# Nanobody designs against the alkaline shock family protein YloU

The target is YloU from Actinomycetes, or possibly one domain of it: MSTIDQRHAPVNTEPMRQAFAHEAVVAMEADGDIRALGAAITVALCGHWEHDPPCPLAPHHTAAERFGAKIRLRVLFATDPAAEADVRGRIEGALARTGLNGPDGVTTRWQVHSARPSPVREDEAEHAERLVQA

The starting nanobody, numbered sequentially along its chain: QVQLQESGGGLVQAGGSLRLSCAASGTNFEILGGGWYRQAPGKERELVAGIFLFVPTKYADSVKGRFTISRDNAKNTVYLQMNSLKPEDTAVYYCAVILTYRRGGYYDDSYWGQGTQVTVSS

Predicted structure:
């Protein structure tokens, strides 16, 4: 039951979403499918199929680049600042998994070498804004 | 940017089959996964089947063994094969897809189709 006092609650003027970045380095076998890392992160952030799009918690973009046996990951995400720690925990939890089974029955395996927050870079500003407005 | 075209719905007698298609058009992406949802009059939308690269395919209990979801990467299309249809399968069916952009890494973008009617007569 709504109270009369709540009719006068101030409009929240804080941004609902702000942009953040997280980066990681992952060891992966040469035959591993680098798409597995992005998929694991997306599953961890967006959950099951039962949510209406877009990703309710954090619209995001995962960039993955292979350098030999290592993959450099960069996750650009937009979320409520109050949820930033939750989102980062979910990203690190997804990366702490040892692997995922692919559609051909082949398991892609990896091990996290490092993961940490990173500032949004100046050359990412336009992309970050699209995620905020998603 | 990305547009979804759903097709394959229609009227069918109980026991019949239909194949729904959800084709994504646009540039520089790959489908990672997709789902089919349905909504019958007066009911909430429910997941029917979901397919996502690197996770087990999921089906609603009411359709297990009768429906099969699949993906054709070359055509950027997700399919729902519906066999042994029952009147209770009557609903508007919606597809949603999850995409990745090949050049920029991986995105969580979800796009919805406009829906296609499936009507199963007894």
């Amino acid at each position: 039951m709504s109270t009369i006092d709540q009719r006068h609650a101030p409009v929240n003027t804080e941004p609902m979403r702000q942009a953040f970045a997280h980066e990681a380095v992952v060891a992966m076998e040469a035959d591993g499918d680098i798409r597995a890392l992005g998929a694991a992160i997306t599953v961890a952030l967006c959950g099951h199929w039962e949510h209406d799009p877009p990703c309710p918690l954090a619209p995001h973009h995962t960039a993955a680049e292979r350098f030999g046996a290592k993959i450099r990951l960069r996750v650009l995400f937009a979320t409520d600042p109050a949820a930033e720690a939750d989102v980062r925990g979910r990203i690190e939890g997804a990366l702490a998994r040892t692997g995922l089974n692919g559609p051909d029955g082949v398991t892609t395996r990896w091990q996290v070498h490092s993961a940490r927050p990173s500032p949004v870079r100046e050359d990412e500003a336009e992309h970050a804004e699209r995620l905020v407005q998603a | 940017q990305v547009q979804l075209q759903e097709s394959g719905g229609g009227l069918v007698q109980a026991g019949g089959s239909l194949r729904l298609s959800c084709a994504a058009s646009g540039t520089n992406f790959e489908i990672l996964g997709g789902g089919w949802y349905r909504q019958a009059p007066g009911k909430e939308r429910e997941l029917v089947a979901g397919i996502f690269l690197f996770v087990p395919t999921k089906y609603a209990d009411s359709v297990k063994g009768r429906f099969t979801i699949s993906r054709d990467n070359a055509k950027n299309t997700v399919y729902l094969q519906m066999n042994s249809l029952k009147p209770e399968d009557t609903a508007v069916y919606y597809c949603a897809v999850i995409l990745t952009y090949r050049r920029g890494g991986y995105y969580d973008d979800s796009y919805w189709g406009q829906g296609t009617q499936v009507t199963v007569s007894s």

All structures and effects here come from a predictive model, not from measurement, and real binding may differ.

## 1. G33R, Y106K, Y107L and S110Y

The starting binder has no reliable placement on the target, so its contacts are unknown. What do G33R in CDR1 and Y106K, Y107L and S110Y in CDR3 do to the strength of the complex?

Prediction: Nothing notable. The placement remains uncertain, and the starting sequence is kept.

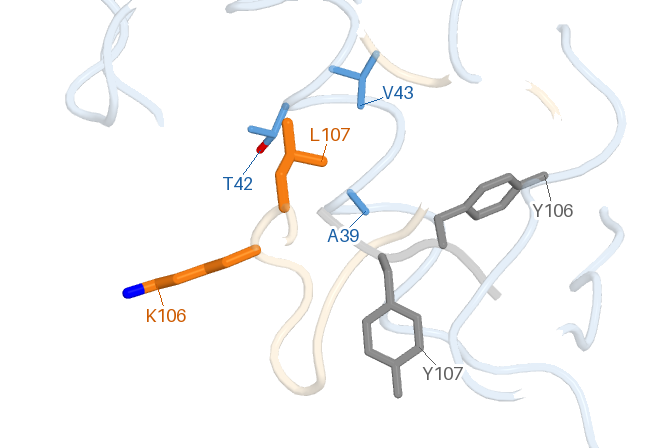
Y107L and Y106K near target A39, T42 and V43, with the old binder laid onto the new pose, old side chains gray, new ones orange and target residues blue. In every panel, a dashed line is a polar contact in that particular model; the description keeps to bonds found in a majority of the models.

## 2. E30D

Binder E30, in CDR1, likewise has no known partner. Can I order E30D without worrying about losing binding?

Prediction: Binding should hold steady, though it is doubtful to begin with. Shortening this acidic side chain yields no dependable complex, and the replacement is dropped.

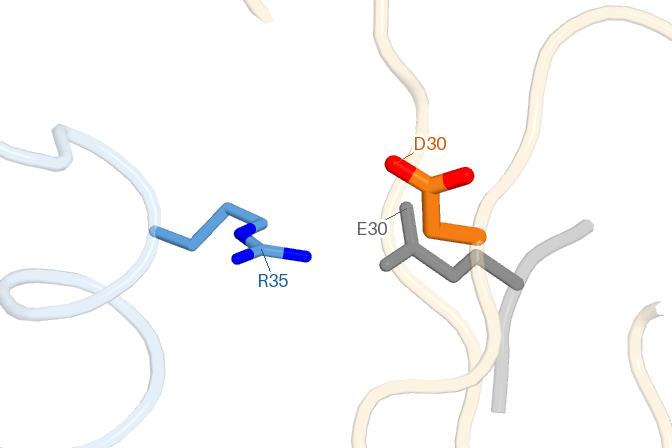
E30D beside target R35.

## 3. V55F

Binder V55 lies in CDR2, with no established contacts. Is binding diminished in the V55F variant?

Prediction: No, it is greatly enhanced. The binder now takes a definite position, with F55 against target A39, A40, V43, H48 and L100. The large ring probably covers this mostly nonpolar patch as valine cannot. This becomes the best design so far.

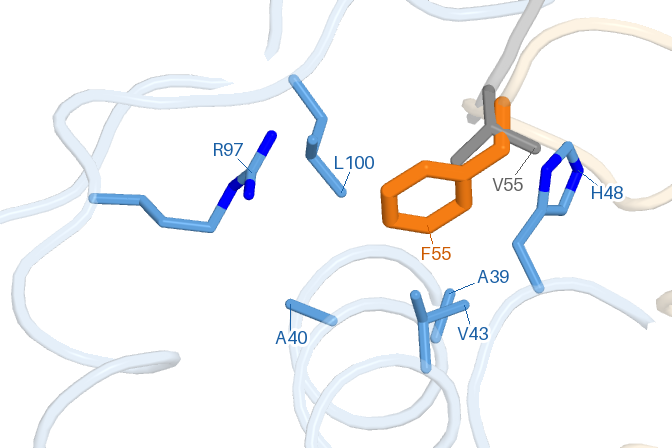
V55F with target A39, A40, V43, H48, R97 and L100.

## 4. G35E

Binder G35, in CDR1, just grazes target W49. Does G35E leave binding better or worse than in the best design so far?

Prediction: Much worse. The binder can no longer be placed reliably. There may be little room for a side chain here, particularly a charged one. G35 stays.

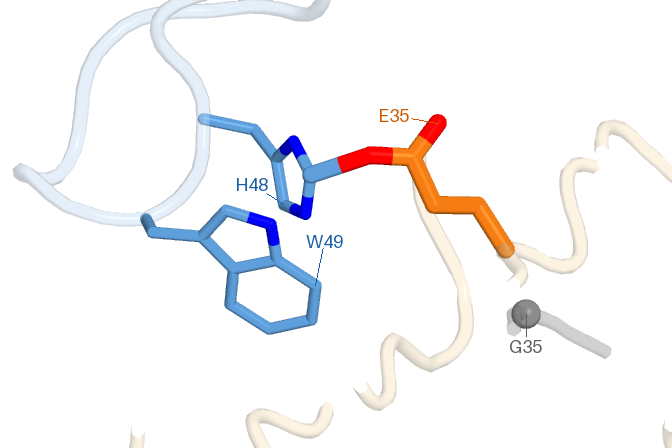
G35E near target H48 and W49.

## 5. G33D, G35N, F55V and R103Y

Binder G33 has no lasting contact, G35 grazes target W49, F55 covers the patch around target V43, and R103 brushes target A64. How does a variant with G33D, G35N, F55V and R103Y bind compared with the best design so far?

Prediction: Far more weakly, with no settled position. Undoing V55F is a likely cause, although the other replacements may contribute. None is kept.

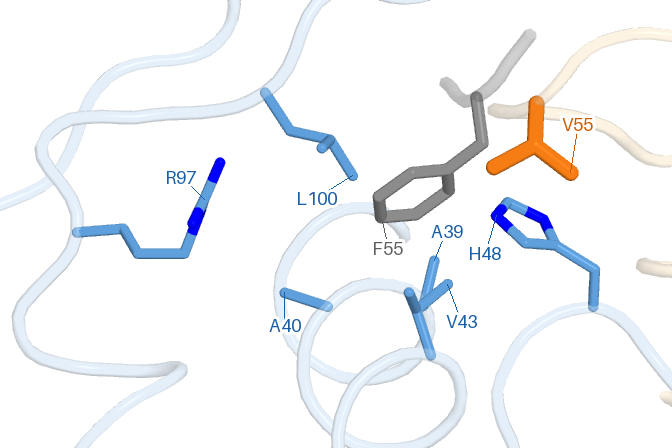
F55V with target A39, A40, V43, H48, R97 and L100.

## 6. G35F and F54K

Binder G35 is at the edge of target W49, while F54 in CDR2 rests against target D33, R35, A36, A39, L100 and G102. What do G35F and F54K do to the complex?

Prediction: They weaken it severely, leaving its arrangement uncertain. Lysine removes a broad ring and may bring positive charge near target R35, while phenylalanine could crowd position 35. Either might be responsible, and both are dropped.

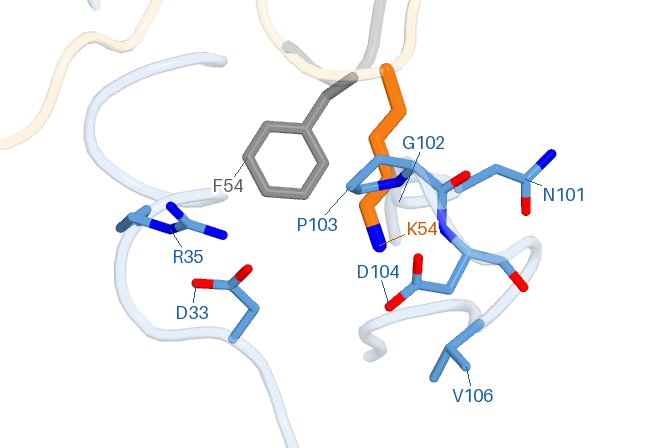
F54K near target D33, R35, N101, G102 and P103, with the variant laid onto the earlier design's pose.

## 7. F52L

Binder F52, in CDR2, lies against target A39, T42, V43, H48 and W49. Can I order F52L without risking binding?

Prediction: Yes, binding should improve. L52 only brushes target V43, H48 and W49. The backbone of binder I51 gains a hydrogen bond to W49, while binder K58 loses contact with it. The lighter contacts do not readily explain the gain, but a smaller side chain may let the loop settle better. F52L is carried forward.

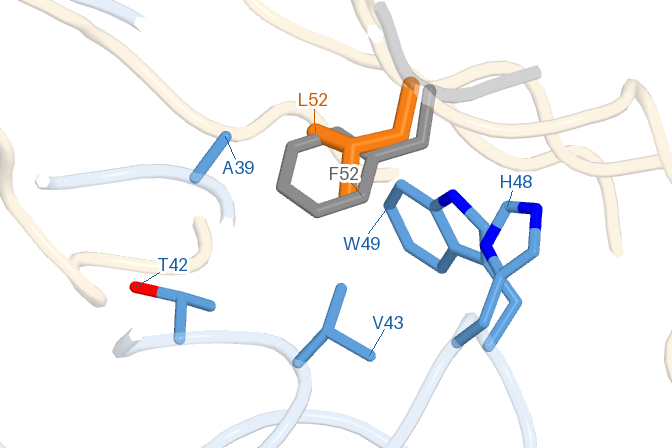
F52L with target A39, T42, V43, H48 and W49.

## 8. N28T, L32F, D108S and D109E

In CDR1, binder N28 has no steady partner and L32 meets target A39. In CDR3, D108 skims target H60 and D109 has no lasting contact. Is binding diminished by N28T, L32F, D108S and D109E together?

Prediction: No, it is enhanced, and the binder shifts position. T28 remains free, and F32 reaches target R35 as well as A39. S108 forms a backbone-to-backbone hydrogen bond with target T62. E109 hydrogen-bonds to target H61 and H127 and leans on L131, plausibly because glutamate reaches farther than aspartate.

Binder Y37 in the framework moves from target W49 to L57 and the backbone of C46, and binder E30 loses its salt bridge to target R35. No single replacement can take the credit, and all four are kept.

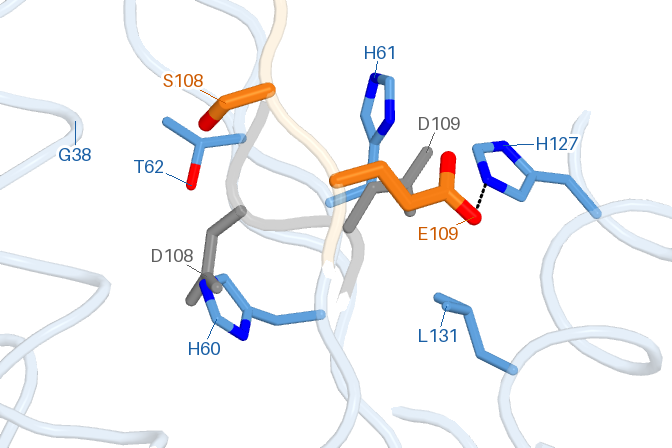
D109E and D108S near target H60, H61, T62, H127 and L131, with the old binder laid onto the new pose.

## 9. F54W and Y106D

Binder F54 sits among target residues that include R35, A36, A39 and L100. Binder Y106 lies against target I34 and R35 and pairs its backbone with that of A64. Do F54W and Y106D leave binding better or worse than in the best design so far?

Prediction: Much worse. W54 keeps its neighbors except target R35, but D106 loses the backbone bond and merely grazes target H61, T62 and A63. The binder also shifts. Losing the ring at 106 may loosen CDR3, though F54W could share the blame. Neither is kept.

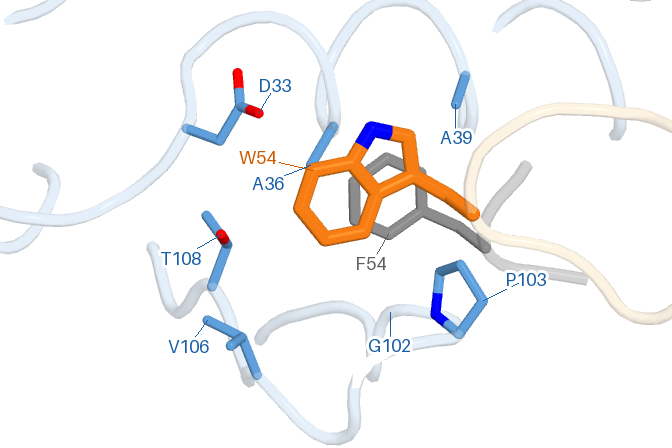
F54W with target D33, A36, A39, G102 and P103.

## 10. I51P and F55M

In CDR2, binder I51 lightly touches target W49, and F55 now contacts target A39, A40, V43, W49, E50, R97 and L100. How does the variant with I51P and F55M compare with the best design so far?

Prediction: It binds far more weakly. Both new residues contact only target V43, and binder L52 and L53 lose contacts too, despite some gains in CDR3. Methionine may be a poor substitute for a flat ring, and proline may distort the backbone leading into the loop. Both are dropped.

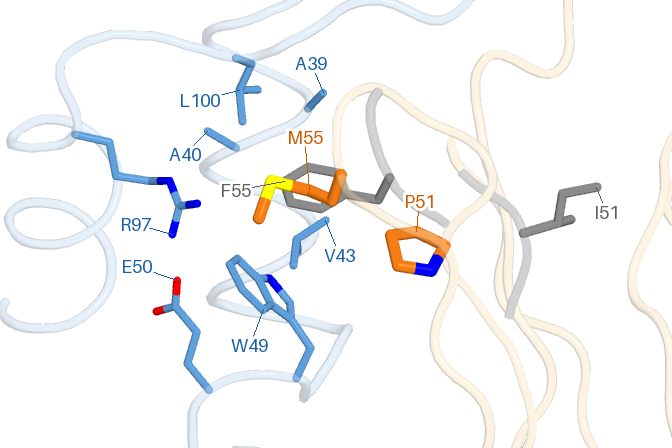
F55M and I51P with target A39, A40, V43, W49, E50, R97 and L100.

## 11. Y107L and E109N

Binder Y107 rests on target H61 and A63 and hydrogen-bonds to E65, while binder E109 bonds to target H61 and H127. What do Y107L and E109N do to the strength of the complex?

Prediction: They weaken it greatly. The binder shifts, with L107 just reaching target H61 and N109 skimming P59 and H60. Leucine has no hydroxyl to offer, and asparagine is shorter than glutamate and uncharged, so both may contribute. Y107 and E109 stay.

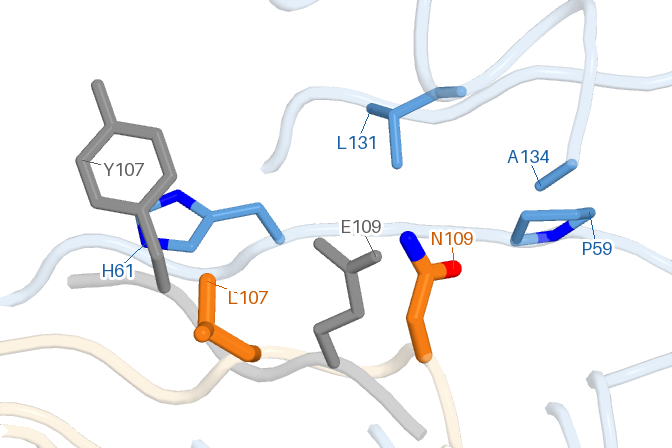
E109N and Y107L near target P59, H61, L131 and A134, with the old binder laid onto the new pose.

## 12. T100S and Y106W

In CDR3, binder T100 has no steady partner, and Y106 contacts target I34, R35 and the backbone of A64. Can I order T100S with Y106W and expect to keep binding?

Prediction: Yes, binding should improve. S100 stays clear of the target, while W106 preserves the tyrosine's contacts and adds target G38. The larger ring may cover the helix more fully, though its effect is not separated from that of T100S. Both are carried forward.

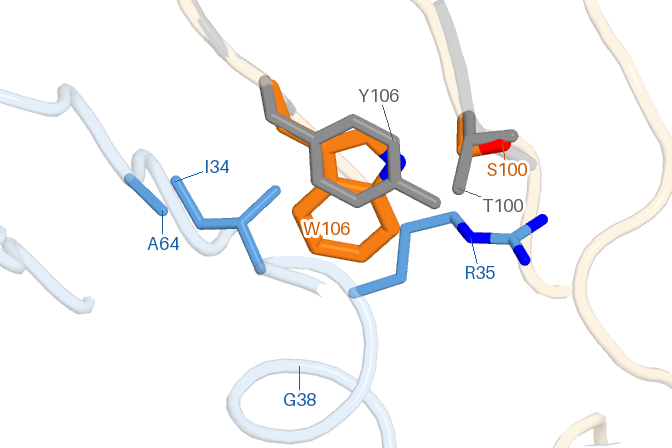
Y106W and T100S with target I34, R35, G38 and A64.

## 13. E109L

Binder E109 hydrogen-bonds to target H61 and H127 and lies against L131. Is binding diminished in the E109L variant?

Prediction: Yes, sharply. L109 retains only target L131, the binder shifts, and its framework residues Y37 and R45 leave target L57. This lone replacement suggests that nonpolar contact cannot substitute for glutamate's bonds to the histidines. E109 stays.

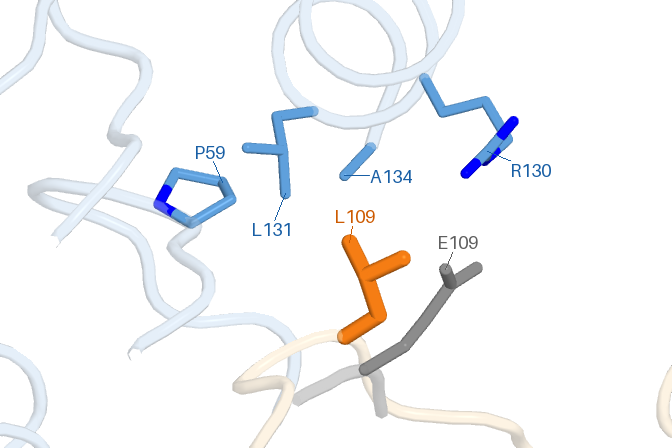
E109L near target P59, R130, L131 and A134, with the old binder laid onto the new pose.

## 14. L52F, F55A, R102N and S108E

Binder L52 and F55 both now lie against target A39, V43 and W49. Binder R102 is near the like-charged target R35, and S108 makes backbone hydrogen bonds with target H61 and T62. Do L52F, F55A, R102N and S108E leave binding better or worse than in the best design so far?

Prediction: Much worse, with no reliable placement. Stripping away the F55 ring and undoing F52L are likely causes, and any benefit from removing the R102 charge is hidden. All four are dropped.

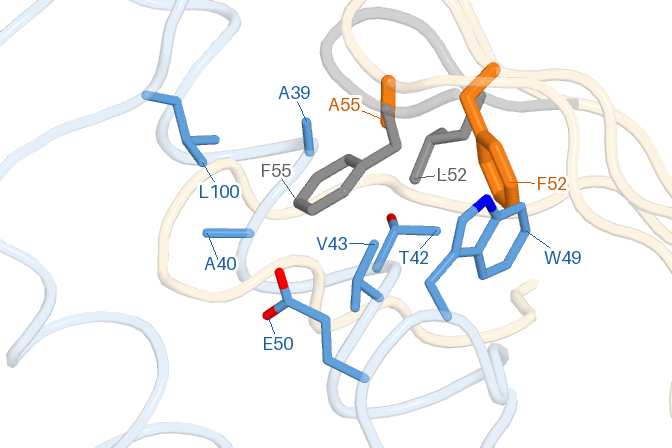
F55A and L52F near target A39, T42, V43, W49 and L100, with the variant laid onto the earlier design's pose.

## 15. I51W and S110Q

Binder I51 grazes target W49, and S110 in CDR3 hydrogen-bonds to the backbone of target H60. How does the variant with I51W and S110Q compare with the best design so far?

Prediction: It binds more weakly. W51 still only grazes target W49, while Q110 loses the hydrogen bonds and brushes C46 and H60. The binder framework also loses target L57. Serine may fit closer to the target strand than glutamine can, though I51W could matter too. Neither is kept.

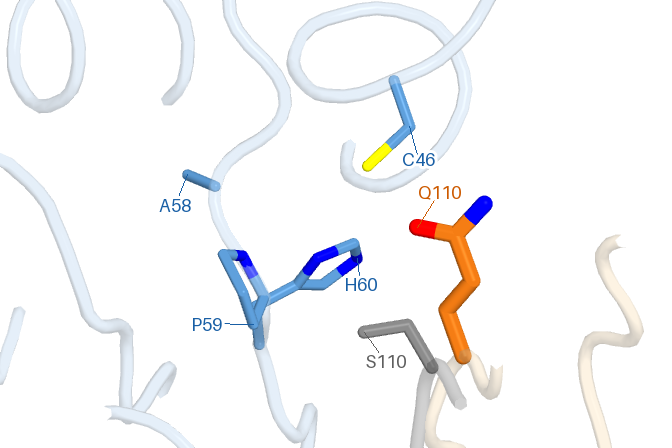
S110Q with target C46, A58, P59 and H60.

## What does this target want from a binder?

Design 12 is the best overall, carrying N28T, L32F, F52L, V55F, T100S, Y106W, D108S and D109E. It has a confidently modelled interface and is predicted to bind far better than the start.

Its sequence: QVQLQESGGGLVQAGGSLRLSCAASGTTFEIFGGGWYRQAPGKERELVAGILLFFPTKYADSVKGRFTISRDNAKNTVYLQMNSLKPEDTAVYYCAVILSYRRGGWYSESYWGQGTQVTVSS

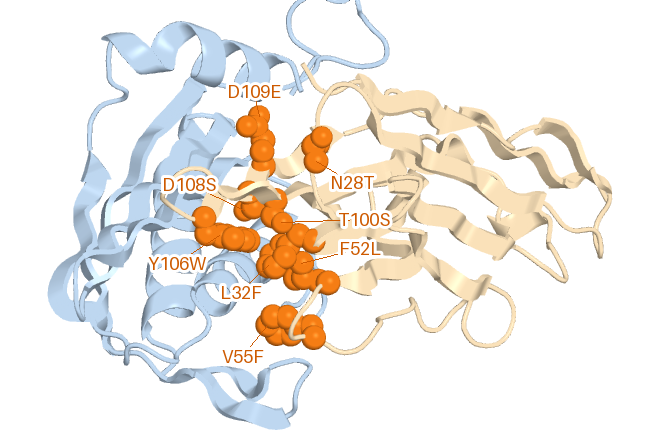
The final complex, with the target pale blue, the binder pale orange and side chains that differ from the start as orange spheres.

The predictions favor nonpolar coverage of the target helix around A39 and V43 and of nearby L100. Phenylalanine at binder position 55 has the clearest support, and leucine is preferred to phenylalanine at 52. Binder F32, F54 and W106 add rings around target R35, though none is tested alone.

Along the target strand from H60 to E65, the predictions favor hydrogen bonding. Binder W106, S108 and S110 pair with its backbone, Y107 bonds to target E65, and the long, acidic E109 reaches target H61 and H127. Binder framework residues Y37, R45 and W112 rest on target L57.

The predictions argue against giving up the ring at binder position 55, making 109 nonpolar or putting glutamate in place of G35. Other side chains at 35, loss of the rings at 54, 106 or 107, and a longer residue at 110 also look risky, although that evidence comes only from combined replacements.